A phenylalanine one residue from the end of its chain offers a broad, nonpolar ring for a binder to gather around. It belongs to the target, a signal peptidase of the S26 family from Enterobacterales.

The target sequence is: MYFKSYPASYTKNDTVLVCLDDEIARWSVDHHIIAGGLGCRQSAPLLKKIVATEGDRVTVTHKGIVVNDVLVPNTAPIARKIKQWNIIDREILLKPTEYIVVANQNNLSFDSRYFGVVTDRNITAKIRPFYLFD

The starting design, a 74-residue minibinder, is: MKRKNGERLTIYVLPKPKGLVDLYFEFEGGSVVAVRASKADQDELVKLAVRARNFDELVELVRANPKFRIIGLN

In silico complex, binder last:
Amino acid sequence: MYFKSYPASYTKNDTVLVCLDDEIARWSVDHHIIAGGLGCRQSAPLLKKIVATEGDRVTVTHKGIVVNDVLVPNTAPIARKIKQWNIIDREILLKPTEYIVVANQNNLSFDSRYFGVVTDRNITAKIRPFYLFD
Amino acid sequence: MKRKNGERLTIYVLPKPKGLVDLYFEFEGGSVVAVRASKADQDELVKLAVRARNFDELVELVRANPKFRIIGLN
Repeated sequence: MYFKSYPASYTKNDTVLVCLDDEIARWSVDHHIIAGGLGCRQSAPLLKKIVATEGDRVTVTHKGIVVNDVLVPNTAPIARKIKQWNIIDREILLKPTEYIVVANQNNLSFDSRYFGVVTDRNITAKIRPFYLFD
Repeated sequence: MKRKNGERLTIYVLPKPKGLVDLYFEFEGGSVVAVRASKADQDELVKLAVRARNFDELVELVRANPKFRIIGLN
């Protein structure tokens, strides 16, 4: 990022690659939640979708991630083996460069339901499908 | 495109320096295999992935081929 003119700007429904902060990434690899490997410093990058951006009000509850009073489907933090890095039931207002990311087609996704806010420093790329095979 | 006897597959391509590419293979239900390859081998990797019926089969096929490197499983 330091050689770019500006940080990238992302919008809701963008698909992104995420590199978690070292503490979270290292814990996650050590506990077999995500793969170690290339791409990020400690782990493989995560493929996630943005569901909240600057100015959104966000709460993670036992029923899931709530954005501006709307529950994001299939985002309840149900896996007890996964460390909760964020405060449950605490509403936050997202600041510039802050995002909430999910892969909520999977009810066991390791995403913002456990690790909370990611920033533009965690997002390494916006990507689009190149091929789709039904 | 439709798949013969396989899960829905979405392929994302991320160009990398030095003639490399990272391909992300997202299966139905959200499982992802991430693979690094040379750009020259991209089409072969895509063909391999299209033949895989699911996440587990793609992992096995990629592991059997040393020119492809798994960089993530999720």

All structures and outcomes here are computed predictions, and none has been tested in the laboratory. At the outset, the binder's first strand pairs through backbone hydrogen bonds with the target stretch from Phe130 to Phe133. Its second strand lies over target Leu17 and Leu47, and its fourth meets target Leu38. Each new design is made from, and compared with, the best so far, called the working design.

What does Tyr12→Ala do in the binder's first strand? It brings a predicted loss. The tyrosine lies against target Thr15, Leu47, Ile127, Arg128 and Pro129, whereas the alanine design cannot be placed on the target with confidence. A methyl group probably falls short of spanning a surface that the tyrosine ring covers. The starting design remains the working design.

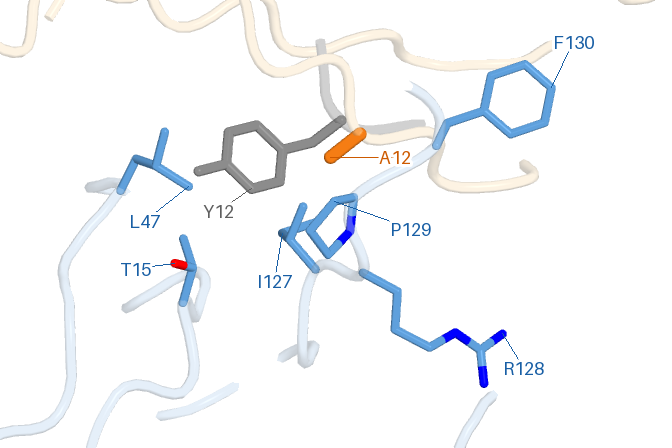
Binder Tyr12→Ala, with the old side chain in gray, the new one in orange, and target residues including Thr15, Leu47 and Ile127 in blue. These views use one predicted model apiece and draw its polar contacts as dashes; the discussion ignores those that don't recur across predictions.

How does the second strand respond to Tyr24→Ala? This design is expected to be a much weaker binder and is set aside. Binder Tyr24 rests on target Leu17, Pro45 and Leu47, and with alanine no reliable binding arrangement emerges. These target side chains are all nonpolar, so the likely cost is leaving a hydrophobic patch uncovered.

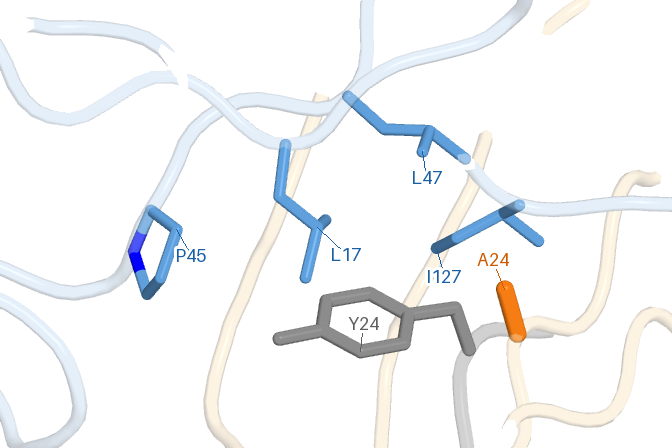
Binder Tyr24→Ala beside target Leu17, Pro45, Leu47 and Ile127.

What happens when Arg3→Lys, in the opening loop, is combined with Arg69→Leu, in the fourth strand? The pair is predicted to be neutral and is not kept. Binder Arg3 leans on target Phe133 and Asp134, and binder Arg69 on target Leu38. The shorter replacements only graze those partners, which suggests that close contact from these two arginines is dispensable.

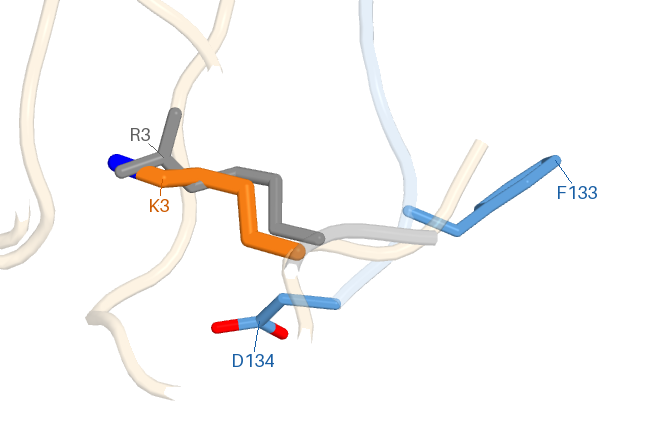
Binder Arg3→Lys with target Phe133 and Asp134.

Does Leu73→Val, near the end of the fourth strand, make a difference? Essentially no change is predicted, and leucine stays. Either side chain only brushes target Ala35, so there seems to be little for a shorter one to give up. Elsewhere, binder Tyr24 loses its contact with target Pro45 at no evident cost.

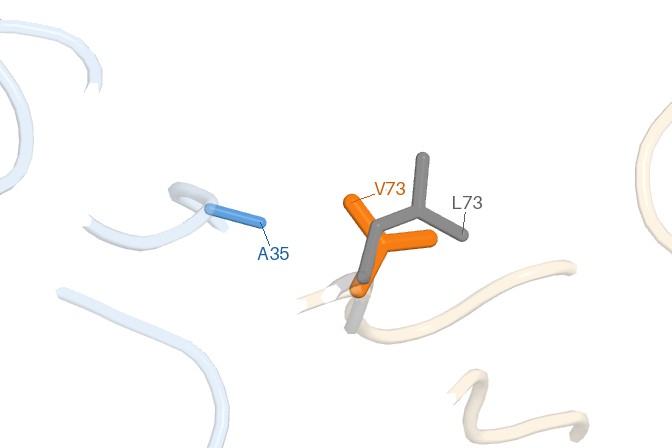
Binder Leu73→Val next to target Ala35.

What comes of making Ile11→Trp and Leu14→Val together in the first strand? The result is a large predicted loss, and both are dropped. Binder Ile11 forms backbone hydrogen bonds with target Phe130 and Tyr131 and nestles against Tyr131 and Phe133, while binder Leu14 touches target Ala125. The mutant's position on the target is uncertain. A bulky tryptophan could disturb the strand pairing, but its effect cannot be separated from that of the valine.

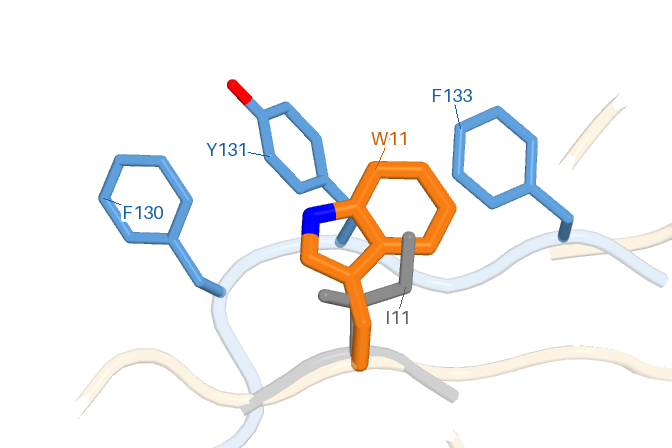
Binder Ile11→Trp, laid onto the earlier design's pose, with target Phe130, Tyr131 and Phe133.

How does Ile11→Phe fare alongside Gly72→Tyr in the fourth strand? The combination is predicted to be strongly deleterious, so the working design stands. Beforehand, binder Ile11 sits within the strand pairing and binder Gly72 skims target Ala35 and Ala44. Afterward, there is no dependable model of the complex. Both mutations add a ring where space may be limited, and either could be responsible.

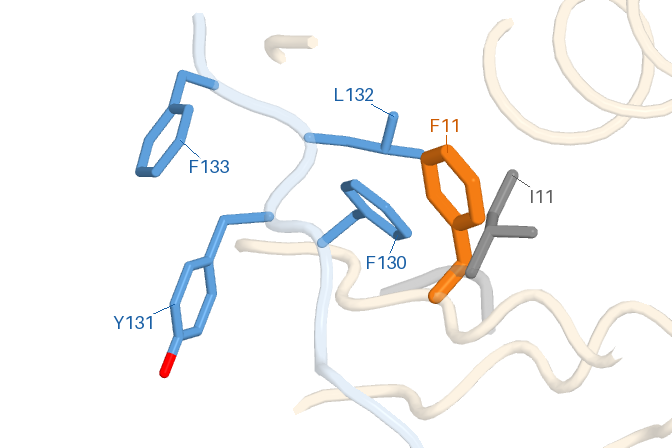
Binder Ile11→Phe with target Phe130, Tyr131, Leu132 and Phe133.

What is the effect of Leu9→Ala, at the start of the first strand? A weaker binder is expected, and leucine is retained. Binder Leu9 holds target Phe133 in two ways, by backbone hydrogen bonding and by nonpolar contact, but the alanine design finds no convincing placement. Alanine has the same backbone groups, so the loss probably reflects the missing side-chain bulk against the aromatic ring.

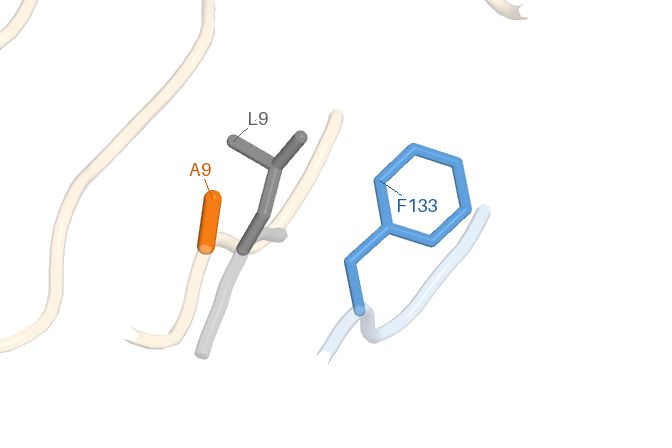
Binder Leu9→Ala beside target Phe133.

Where do Ile11→Leu and Tyr24→Met take the design? They lead to a predicted loss and are not carried forward. The original residues meet target Tyr131 and Phe133 from position 11, and target Leu17, Pro45 and Leu47 from position 24. The new complex is too uncertain for its contacts to be read. Leucine moves a branch point and methionine replaces a flat ring with a flexible chain, so shape may matter at one or both sites.

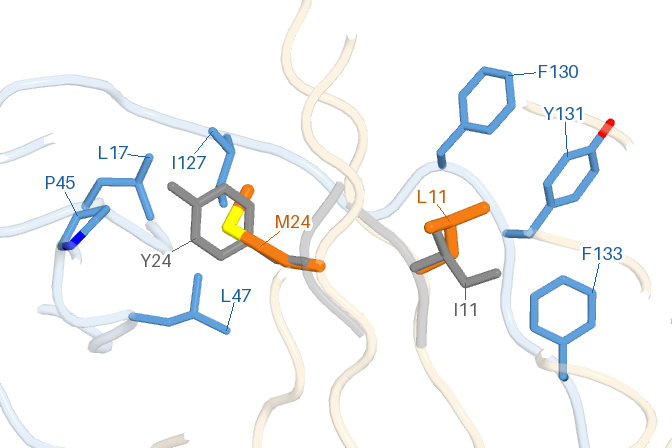
Binder Ile11→Leu and Tyr24→Met, with target residues including Leu17, Leu47, Tyr131 and Phe133.

What about Tyr24→Trp on its own? It is predicted to be neutral, and the working design keeps tyrosine. Tryptophan covers target Leu17, Pro45 and Leu47, just as tyrosine does. Taken with the alanine result, this suggests that the patch needs a broad hydrophobic face, which either aromatic residue supplies, and has no special need for the tyrosine hydroxyl.

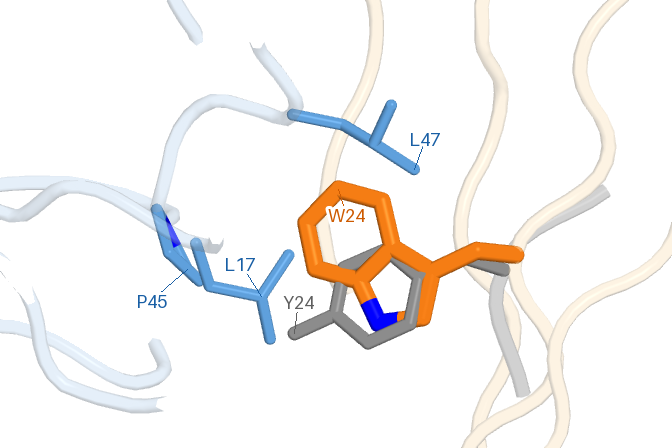
Binder Tyr24→Trp with target Leu17, Pro45 and Leu47.

How does Tyr12→His, an exchange of one ring for another, turn out? The mutation is predicted to be deleterious and is discarded. Tyrosine reaches from target Thr15 and Leu47 across to Ile127, Arg128 and Pro129, while the histidine design has no well-defined fit. Histidine is smaller and more polar, so, like alanine, it may offer too little nonpolar surface here.

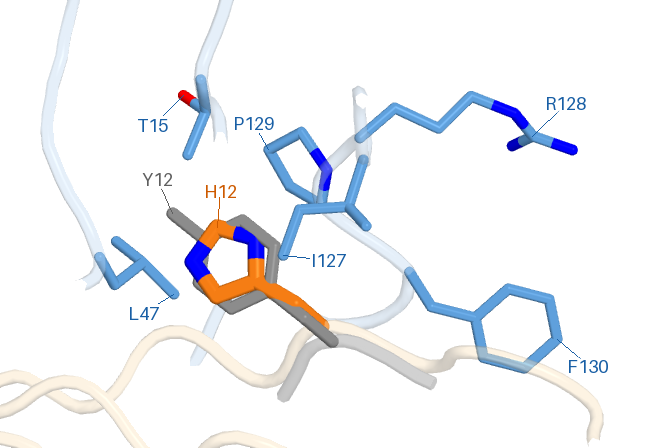
Binder Tyr12→His among target Thr15, Leu47, Ile127, Arg128, Pro129 and Phe130.

What follows from Ile11→Val in the first strand? There is a predicted gain, and this becomes the working design. Valine preserves the backbone hydrogen bonds to target Phe130 and Tyr131 and the contacts with Tyr131 and Phe133. Binder Val46, in the first helix, now also reaches target Phe133, while binder Tyr24 loses contact with target Pro45. Valine keeps isoleucine's strand-friendly branching at the beta carbon but is one carbon smaller, which may let the helix settle closer.

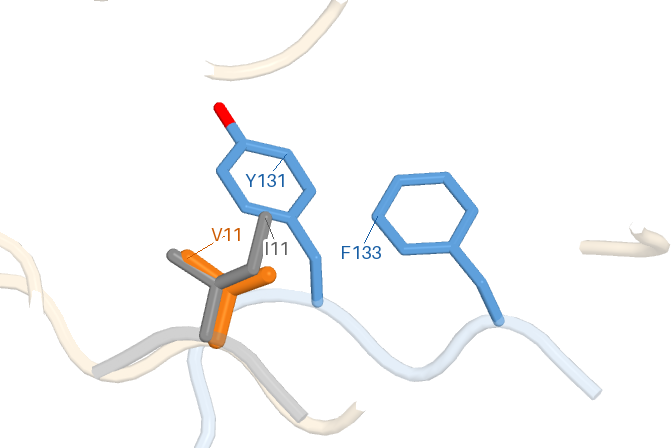
Binder Ile11→Val with target Tyr131 and Phe133.

With Val11 in place, what does Lys2→Ser do in the opening loop? Predicted binding stays about the same, and the mutation is not adopted. Lysine and serine each make only glancing contact with target Asp134. A lysine near an aspartate might look useful, but this one appears to contribute little through its charge.

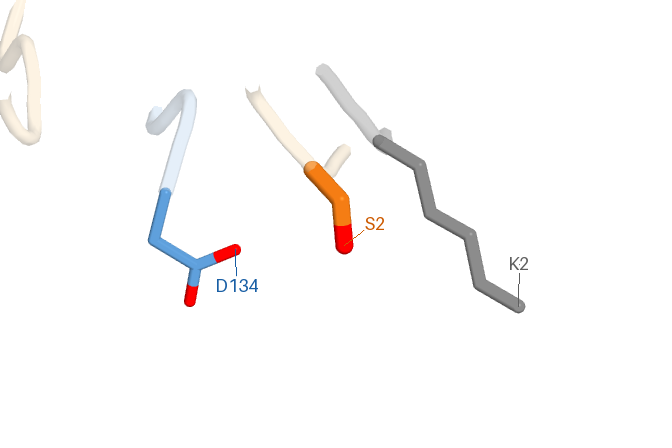
Binder Lys2→Ser near target Asp134.

How does the fourth strand take Gly72→Trp? The design is expected to be a weaker binder, so glycine stays. Where glycine hardly meets target Ala35 and Ala44, tryptophan presses against Ala44, Pro45 and Leu46. Binder Arg8 also trades simple contact with target Asp134 for a salt bridge, and binder Leu14 gains contact with target Ile127. These added contacts do not explain the loss. The position may need glycine's small size or backbone freedom.

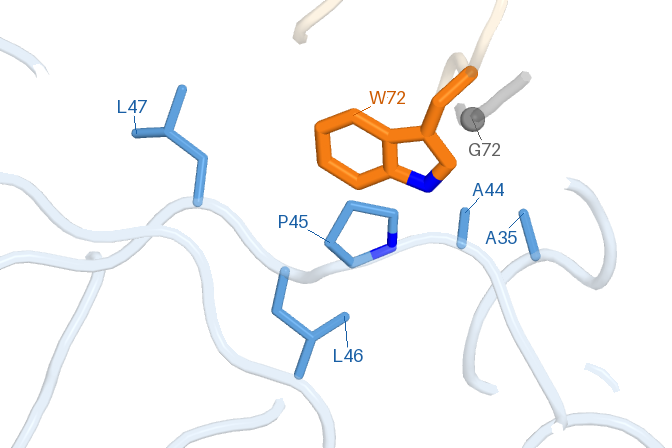
Binder Gly72→Trp with target Ala35, Ala44, Pro45, Leu46 and Leu47.

Does Asn74→Gln, at the binder's C-terminus, make a difference? It gives a large predicted gain and joins Val11 in the working design. Asparagine only grazes target Ile34, Ala35, Pro45 and Leu46. Glutamine hydrogen-bonds to the backbone of target Pro45 and Leu47 and lies against Leu46, and neighboring binder Leu73 gains a backbone hydrogen bond with target Ala35. The extra methylene probably brings the amide within reach of the target's main chain, fastening this end of the strand.

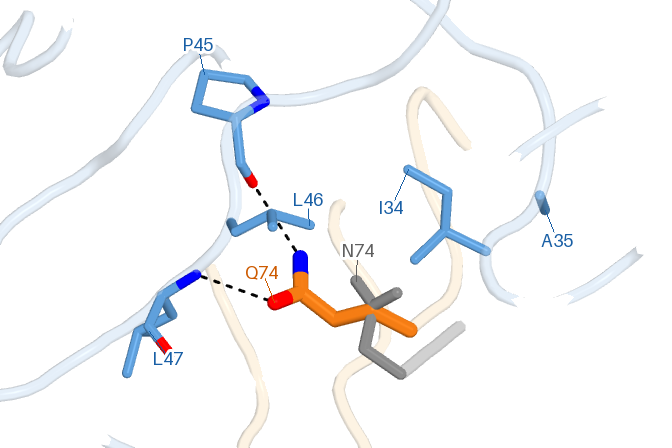
Binder Asn74→Gln with target Ile34, Ala35, Pro45, Leu46 and Leu47.

What results from pairing Leu14→His, in the first strand, with Phe55→Leu, in the second helix? The pair is predicted to be beneficial, and both enter the working design. Binder Leu14 by now only brushes target Leu17, Ala125 and Ile127, whereas histidine sits against Leu17 and Ala125. Binder Ile71 also gains contact with target Ala44. Neither residue at position 55 touches the target consistently. The flat histidine ring may fit better, but an indirect effect of Leu55 on the binder's fold cannot be excluded.

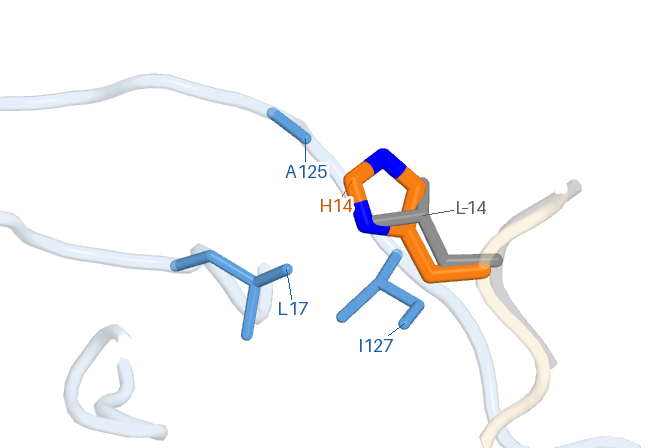
Binder Leu14→His with target Leu17, Ala125 and Ile127.

In this new setting, what does Gln74→Asn do? It causes a large predicted loss, and glutamine is kept. The hydrogen bonds to the backbone of target Pro45 and Leu47 disappear, leaving faint contacts with Ile34, Ala35, Pro45 and Leu46. Binder Glu26 and Val32 lose contact with target Leu47, and binder Ile71 loses its backbone hydrogen bond to target Leu38. New contacts, from binder Tyr24 to target Leu47 and binder Arg36 to target Leu38, evidently do not compensate. The reversal supports the idea that the amide needs glutamine's reach.

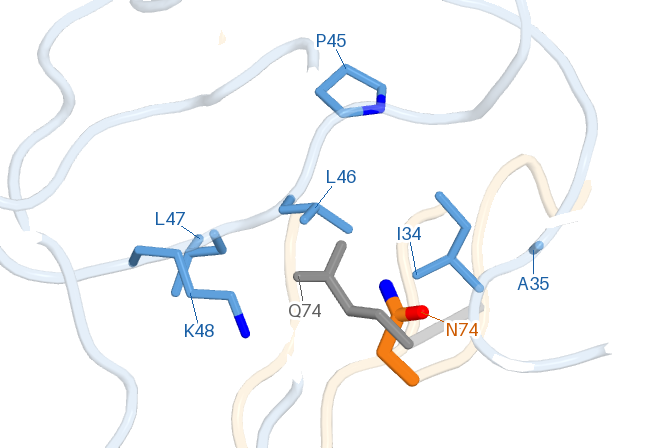
Binder Gln74→Asn with target residues including Ala35, Pro45, Leu46 and Leu47.

The best design overall carries Ile11→Val, Leu14→His, Phe55→Leu and Asn74→Gln. Its interface is modelled with confidence, and it is expected to be a much stronger binder than the starting design.

Its sequence is: MKRKNGERLTVYVHPKPKGLVDLYFEFEGGSVVAVRASKADQDELVKLAVRARNLDELVELVRANPKFRIIGLQ

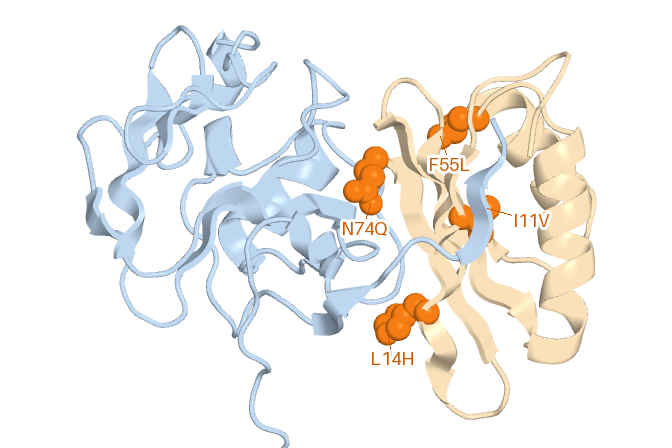
The whole final complex, with the target in pale blue, the binder in pale orange, and the side chains that differ from the start as orange spheres.

For this target, the predictions favor a binder strand that pairs with the backbone of target Phe130, Tyr131 and Phe133 and carries well-sized side chains. Binder position 9 does better with leucine than alanine against target Phe133. Position 11 does best with compact, branched valine, and position 12 prefers tyrosine to alanine or histidine. On the next strand, position 24 favors a large aromatic residue, tyrosine or tryptophan, near target Leu17. Histidine at binder position 14 is favored, though only tested together with Leu55.

At the binder's C-terminus, the predictions strongly favor glutamine at position 74, whose amide reaches the backbone of target Pro45 and Leu47. The substitutions tried at binder positions 2, 3, 69 and 73 matter little. The predictions argue against shortening Gln74, trimming Leu9, Tyr12 or Tyr24 to alanine, or placing a bulky ring at position 72, even one that adds contacts. Aromatic residues at position 11 also look worth avoiding, although that evidence comes only from paired mutations.